Target: Rap1a immunity protein domain-containing protein, from Burkholderia.

Target sequence: MRWCTRLSAAMVAAATFSAIVPHMQARAATPSADVYRPLTAEALLSGIDNGTLAGSEEGEVRQRTISTNRATSFIYGVADTTAGMAWCPPPRMAATELVVATYGYLTKLSPRDLQAPAAPLITRALKTAYPCIR

Starting nanobody (both chains numbered sequentially): QVQLQESGGGLVQAGGSLRLSCAASGSISLIFRLGWYRQAPGKQRELLASIGFAGKTNYADSVKDRFTISRDNAKNTVYLQINSLKPEDTAVYYCNSEALLYSGLLEAYWGQGTQVTVSS

Backbone model:
């Protein structure tokens, strides 16, 4: 019922409808803020190095801290979903070892390879550093 | 909690040098980044230099030829060598640290500052 409406270039003329009736719609590909895309490895590294995973914040220090927390939390989420399957944590592993292994791996990639999604590359970094041995 | 303690400030003649130290203590899993800032009277605090956990350094253009940042991870200490000092370098110098705590959270900490005064 309400989920209708996709519309043509003639819609500029609809503005001349003189504010009679709204809505609909839509056009949906434009609101880029709502479109899901996987976080790239480049964006993850930039979040750690340059503070670029934070929104507008007061003060450079707060922006960098929020951004680094977002980047490290992303790494933890990937590690949590893949541990024991794609890679094996050693006993008493510190959380920082996840970040160090990931950062070291990603910084060696070419700019082209950094355009790929971060999560598979994080998993590869952890598998390289902490393989499962059976 | 993390505490930062600056030292090495003081009064110095123009053209002189100082070495500032920032020692970090507390429950620290990893220090991601340490930076040196300064604030002159009536001005906003400005970043001078920073060093990341992998050793990557960054410098403000205004100081890159005169200031050198380094870190000693064994001592959790960061140094700022400041050379060829000018009266306009007079300010309170602060260190700032981003540290990963054992809780897994990253937090930022400031030191209390050390005064550098350059006489002409």
């Amino acid at each position: 019922m309400r989920w209708c409406t996709r519309l043509s270039a003639a819609m500029v003329a609809a503005a001349t409808f003189s504010a009679i009736v709204p809505h609909m719609q839509a056009r949906a590909a434009t609101p880029s803020a709502d479109v899901y895309r996987p976080l790239t490895a480049e964006a993850l590294l930039s979040g750690i190095d340059n503070g670029t995973l934070a929104g507008s914040e007061e003060g450079e220090v707060r922006q960098r801290t929020i951004s680094t927390n977002r980047a490290t939390s992303f790494i933890y989420g990937v590690a949590d979903t893949t541990a024991g399957m794609a890679w094996c944590p050693p006993p008493r592993m510190a959380a920082t070892e996840l970040v160090v292994a990931t950062y070291g791996y990603l910084t060696k990639l070419s700019p082209r390879d950094l355009q790929a999604p971060a999560a598979p590359l994080i998993t590869r970094a952890l598998k390289t550093a902490y393989p499962c041995i059976r | 909690q993390v505490q930062l303690q600056e030292s090495g400030g003081g009064l110095v003649q123009a053209g002189g040098s100082l070495r500032l130290s920032c020692a970090a203590s507390g429950s620290i899993s990893l220090i991601f980044r340490l930076g040196w800032y300064r604030q002159a009277p009536g001005k906003q605090r400005e970043l001078l230099a920073s060093i990341g956990f992998a050793g990557k350094t960054n410098y403000a253009d205004s100081v890159k030829d005169r200031f050198t940042i380094s870190r000693d991870n064994a001592k959790n200490t960061v140094y700022l060598q400041i050379n060829s000092l000018k009266p306009e370098d007079t300010a309170v110098y602060y260190c700032n640290s981003e540290a990963l705590l054992y809780s897994g959270l990253l937090e930022a900490y400031w030191g209390q500052g050390t005064q550098v005064t350059v006489s002409s």

All structures and binding changes described here were predicted; none was measured.

## Variant 1: F53W and K56Y

With F53W and K56Y in CDR2, predicted binding was weaker than at the start, and both were dropped. F53 had rested against the target's V100 and Y103, while K56 grazed its D49. The larger rings may have been hard to accommodate, but the variant could not be placed reliably enough to tell.

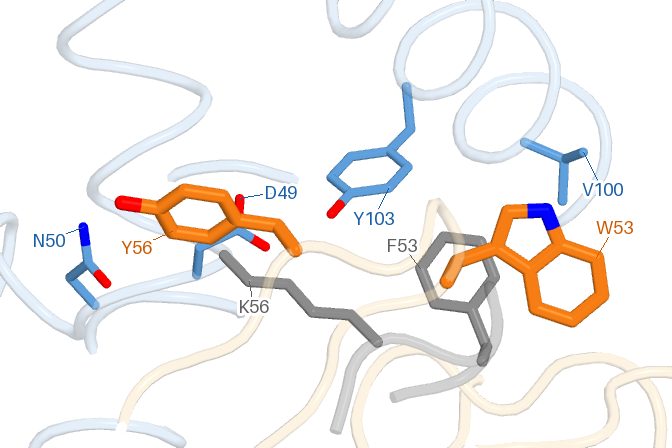
F53W and K56Y near target D49, V100 and Y103, with old side chains gray, new ones orange and target residues blue. These views use one predicted model apiece and draw its polar contacts as dashes; the text counts only contacts that most of the models share.

## Variant 2: L34M and L106Y

L34M in CDR1 and L106Y in CDR3 were predicted to strengthen binding, and this became the working design. Position 34 made no lasting target contact either way. Like leucine, Y106 lay against target T65 and T68 and hydrogen-bonded to N69 through its backbone, though it packed less against N69. The binder's F32 gained target Y103 while losing T68 and V99, and its L100 gained V99. This repacking may have helped, but neither mutation could be credited alone.

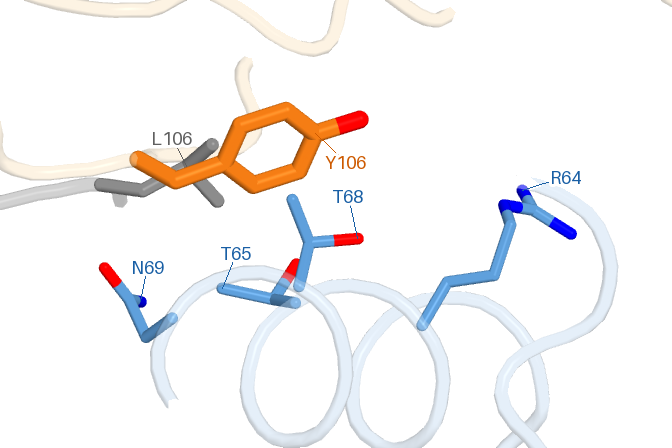
L106Y beside target T65, T68 and N69.

## Variant 3: F53L

The predicted effect of F53L in CDR2 was negative, so phenylalanine stayed. Leucine still reached target Y103 but not V100, and the binder's F32 lost its own contact with Y103. The broad ring probably filled this hydrophobic patch better.

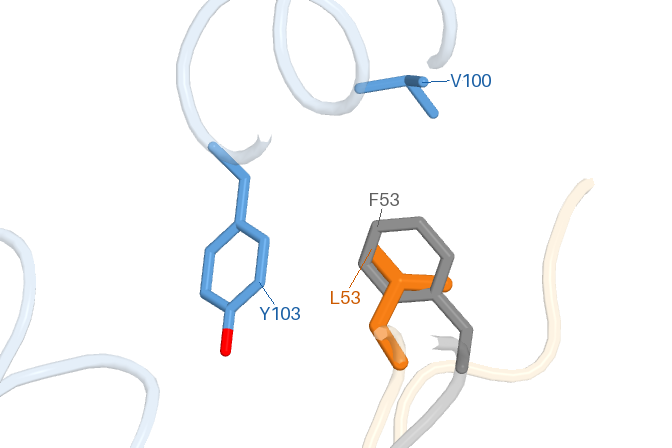
F53L with target V100 and Y103.

## Variant 4: F32S and L101F

Predicted binding was much weaker with F32S in CDR1 and L101F in CDR3, and neither was kept. F32 had nestled against target I48 and Y103, whereas L101 only brushed T96. The new binding position was uncertain. Replacing a well-packed ring with a small polar group was the likelier cause, though it was not tested separately.

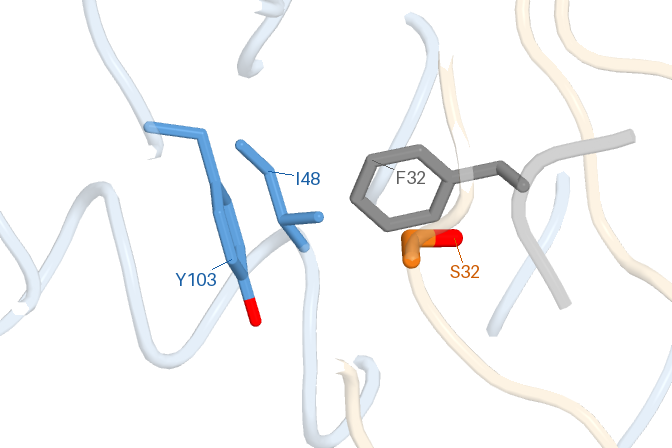
F32S near target I48 and Y103.

## Variant 5: S29Q and L100I

S29Q in CDR1 with L100I in CDR3 was predicted to weaken binding and was set aside. Q29 added a hydrogen bond to target T96, which serine already touched, and I100 retained leucine's contacts with T96 and V99. The binder's E98 stopped lying against target R64, but the contacts offered no clear explanation.

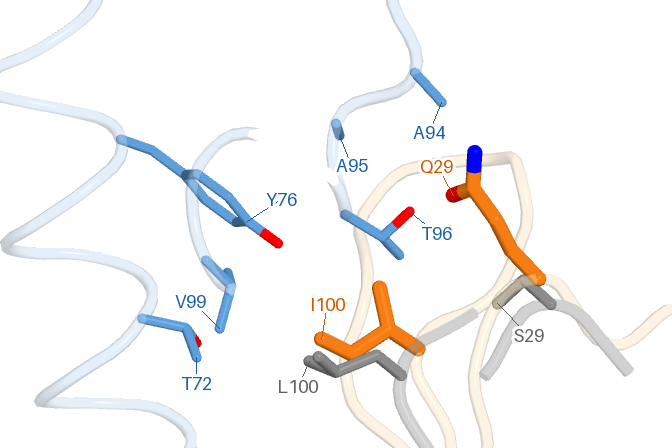
S29Q and L100I around target T96 and V99.

## Variant 6: L101D and L105Y

The CDR3 pair L101D and L105Y gave weaker predicted binding and went no further. Before and after, position 101 merely skimmed target T96, and position 105 target N69. These unchanged contacts left the result unexplained.

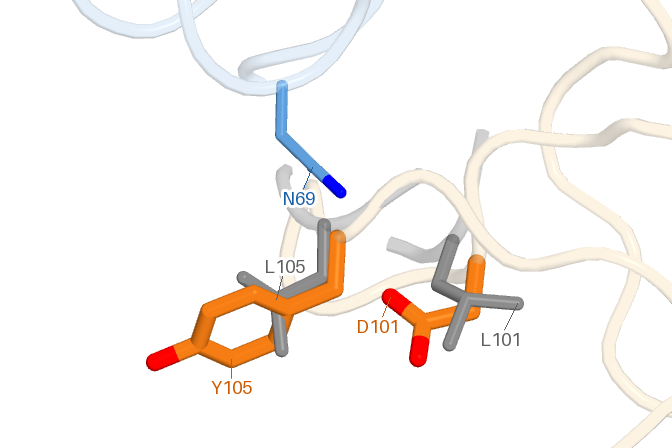
L101D and L105Y with target N69.

## Variant 7: S29N and L101Q

For S29N in CDR1 and L101Q in CDR3, the predicted effect was negative, and the working design stood. N29 formed a new hydrogen bond with target T96, while Q101 stayed as peripheral as leucine. As with Q29, the added bond brought no net benefit, perhaps because it only replaced bonds to water.

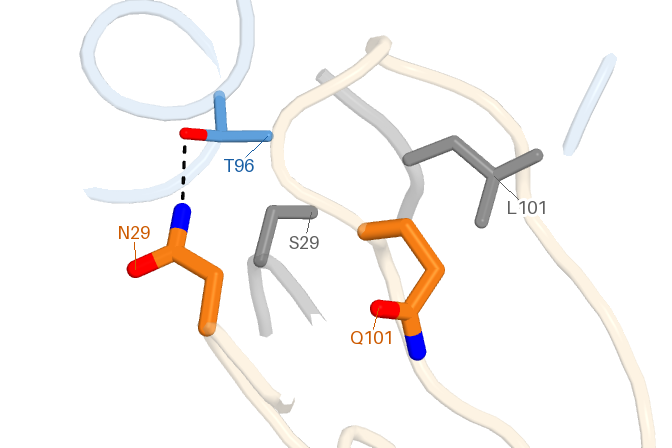
S29N and L101Q near target T96.

## Variant 8: F53I and Y106N

Predicted binding was essentially unchanged by F53I in CDR2 and Y106N in CDR3, which were not adopted. I53 held target Y103 but lost V100. N106 gave up tyrosine's contact with target T65 and hydrogen-bonded to T68 and T72, while the binder's E98 traded its salt bridge with R64 for a hydrogen bond to T68. A small polar residue may have suited these threonines enough to offset a loss at position 53.

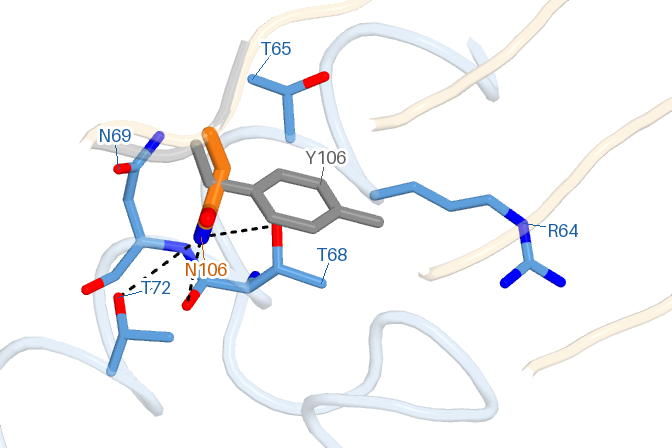
Y106N among target T65, T68, N69 and T72.

## Variant 9: E98D and L100K

E98D and L100K, both in CDR3, were predicted to weaken binding and were discarded. The shorter D98 preserved the salt bridge to target R64 and hydrogen-bonded to T65, but no longer lay along R64. K100 exchanged contact with target V99 for a hydrogen bond to Y76, which lost its bond to the binder's G104 backbone. A charge may have been a poor substitute for leucine beside hydrophobic V99.

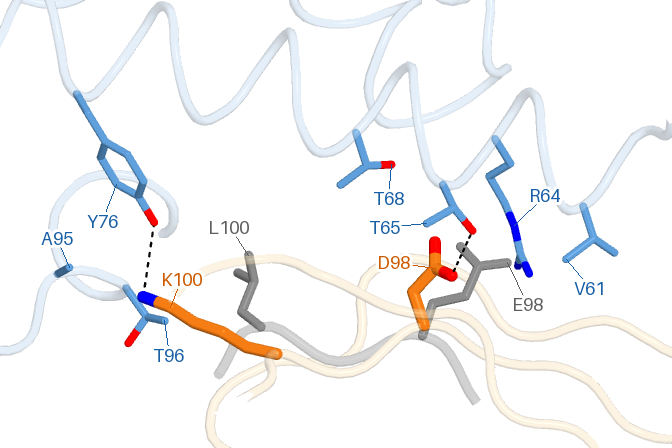
E98D and L100K with target R64, T65, Y76 and T96.

## Variant 10: L100M and Y106W

Combining L100M and Y106W in CDR3 made predicted binding weaker, so both were left out. M100 kept target T96 but lost V99. W106 swapped target T65 for N69 and T72, hydrogen-bonding to the latter, and the salt bridge between binder E98 and target R64 disappeared. The losses apparently outweighed the indole's new contacts.

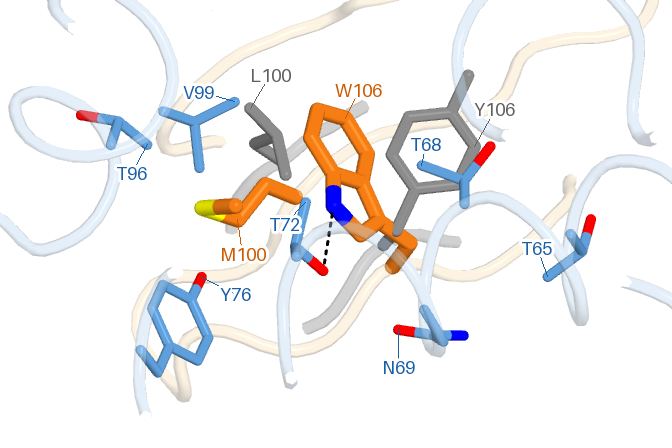
L100M and Y106W near target N69, T72, T96 and V99.

## Variant 11: I31V and G52N

Predicted binding was stronger with I31V in CDR1 and G52N in CDR2, and both entered the working design. Position 31 had no persistent target contact before or after. Where glycine had offered no side chain, N52 hydrogen-bonded to target D49 and Y103. The binder's F32 regained T68 and V99 but left Y103. An amide, able to donate and accept hydrogen bonds, plausibly suited the acid and hydroxyl here, although G52N was never tried alone.

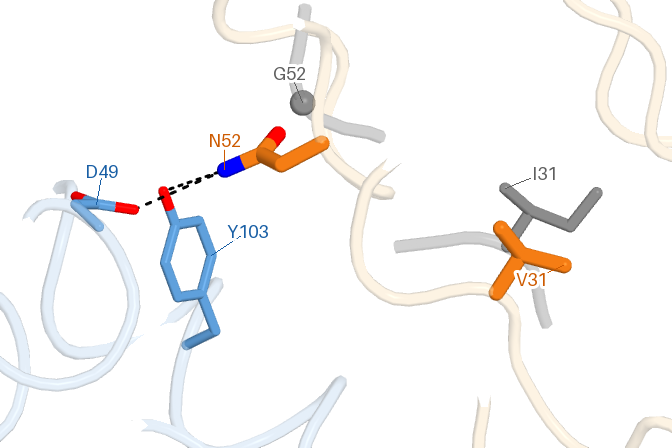
I31V and G52N with target D49 and Y103.

## Variant 12: L30I and N96F

L30I in CDR1 and N96F in CDR3 had a roughly neutral predicted effect and were not retained. The binder shifted, with I30 touching target V100 where leucine had touched T96, and F96 lacking even asparagine's faint contact with V61. Binder Y37 and N52 lost hydrogen bonds to target E60 and Y103, respectively, possibly balanced by new packing elsewhere in CDR1 and CDR2.

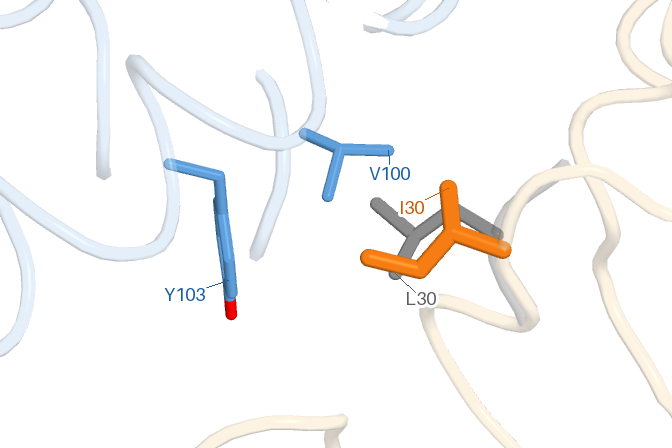
L30I near target V100 and Y103, with the old binder laid onto the new pose.

## Variant 13: Y106H

Y106H in CDR3 was predicted to weaken binding sharply, and tyrosine remained. Histidine kept target T65 and T68 but lost N69, which tyrosine had been touching in the working design. Binder L30 and F53 also came away from target T96 and V100, respectively. These modest changes did not account for so large an effect.

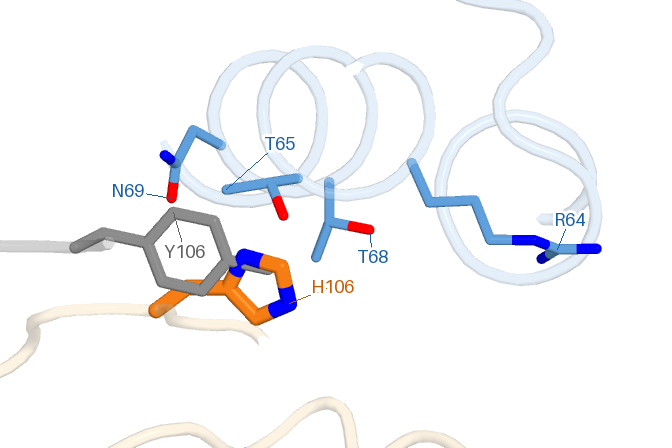
Y106H beside target T65, T68 and N69.

## Variant 14: L100I and Y106W

The predicted effect of L100I with Y106W in CDR3 was negative, and neither was carried forward. I100 met target T96 just as leucine had. W106 again left target T65 and hydrogen-bonded to T72. Its bulk may have fitted poorly, but tryptophan was only ever tried alongside a mutation at position 100.

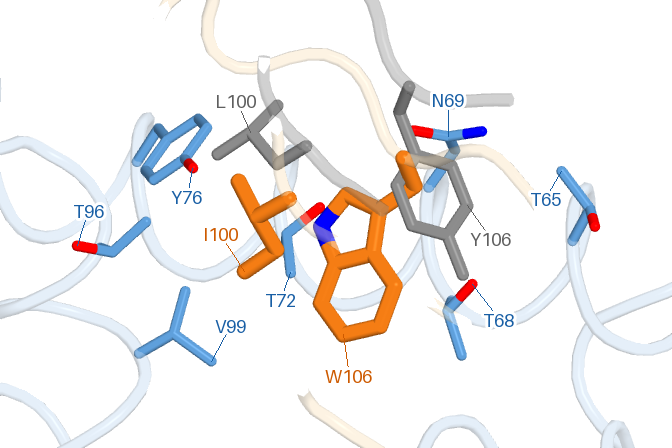
L100I and Y106W around target T65, T72 and T96.

## Variant 15: Y106T

Y106T in CDR3 gave stronger predicted binding and joined the working design. Of tyrosine's packing against target T65, T68 and N69, threonine kept only T68, and its backbone hydrogen-bonded to N69. Binder F32 recovered target Y103 and binder E98 bonded to the T65 backbone, although N52 lost Y103 and F53 lost V100. The compact side chain may have let its neighbors settle more favorably against the helix.

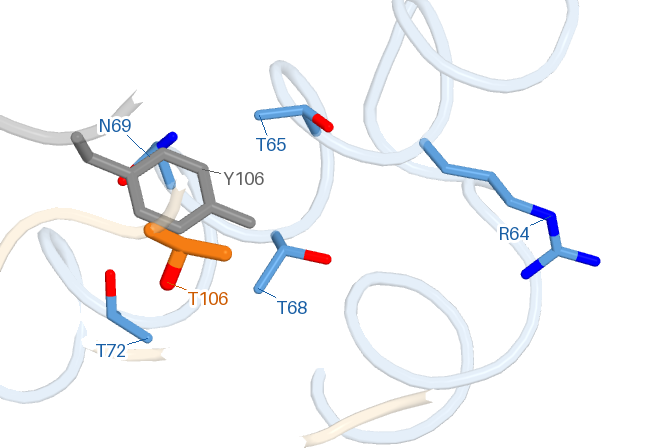
Y106T with target T65, T68 and N69.

## Variant 16: F32I and T106L

With F32I in CDR1 and T106L in CDR3, predicted binding was far weaker, and both were rejected. F32 had spanned target I48, T68, T72, V99 and Y103; isoleucine only grazed T68 and V99. L106 added packing against target T65 and N69. The missing ring probably mattered most, though undoing the favorable threonine could have contributed.

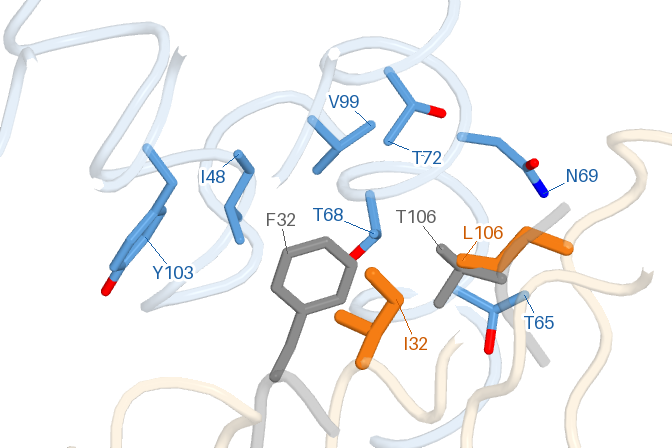
F32I and T106L among target I48, T68, N69, V99 and Y103.

## Variant 17: F32K and G104P

F32K in CDR1 and G104P in CDR3 were predicted to weaken binding greatly, leaving the working design as it was. No dependable bound arrangement emerged. Lysine would put a charge in the largely nonpolar site F32 had filled. Proline, which restricts the backbone and lacks an NH, could have disrupted G104's backbone hydrogen bond to target Y76.

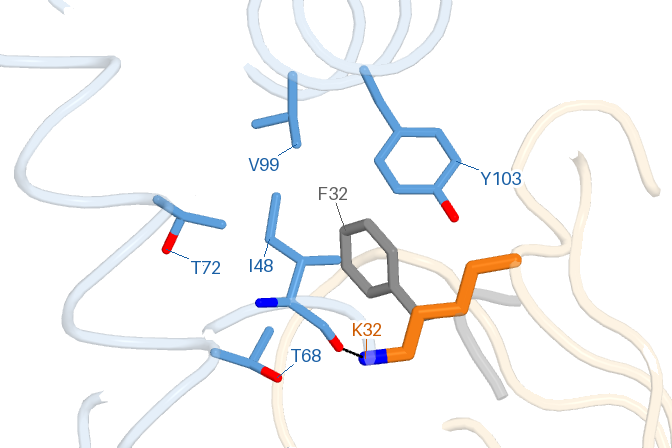
F32K with target I48, T68, T72, V99 and Y103.

## What the predictions favor

The best design was variant 15, carrying I31V, L34M, G52N and L106T relative to the start. Its predicted binding was much stronger, and its interface was modelled with confidence.

Final sequence: QVQLQESGGGLVQAGGSLRLSCAASGSISLVFRMGWYRQAPGKQRELLASINFAGKTNYADSVKDRFTISRDNAKNTVYLQINSLKPEDTAVYYCNSEALLYSGLTEAYWGQGTQVTVSS

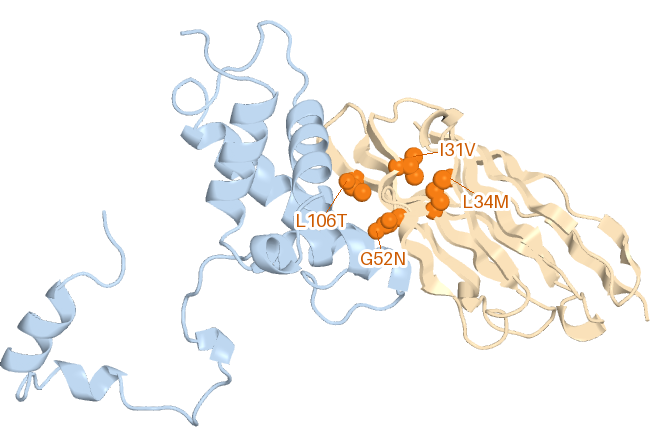
The final complex, with the target pale blue, the binder pale orange and side chains differing from the start as orange spheres.

On this helical surface, the predictions favored phenylalanine at binder position 32, covering target I48, T68, T72, V99 and Y103. Every variant replacing it was predicted to bind far more weakly, though each had a second mutation. Phenylalanine at 53, against target Y103, and leucine at 100, against T96 and V99, extended this hydrophobic contact.

Around it, the favored design had asparagine at 52 for target D49, glutamate at 98 for T65 and T68, and glycine at 104 for a backbone bond to Y76. At 106, small polar threonine did best beside target T68 and N69. Binder R33 and Y37 paired with target E60, and W110 covered V61, but these were never varied.

The predictions argued against histidine at 106 and leucine at 53 and, less directly, against tryptophan at either position, lysine at 100 or proline at 104. Extra hydrogen bonds to target T96 or T72 were not enough to strengthen predicted binding.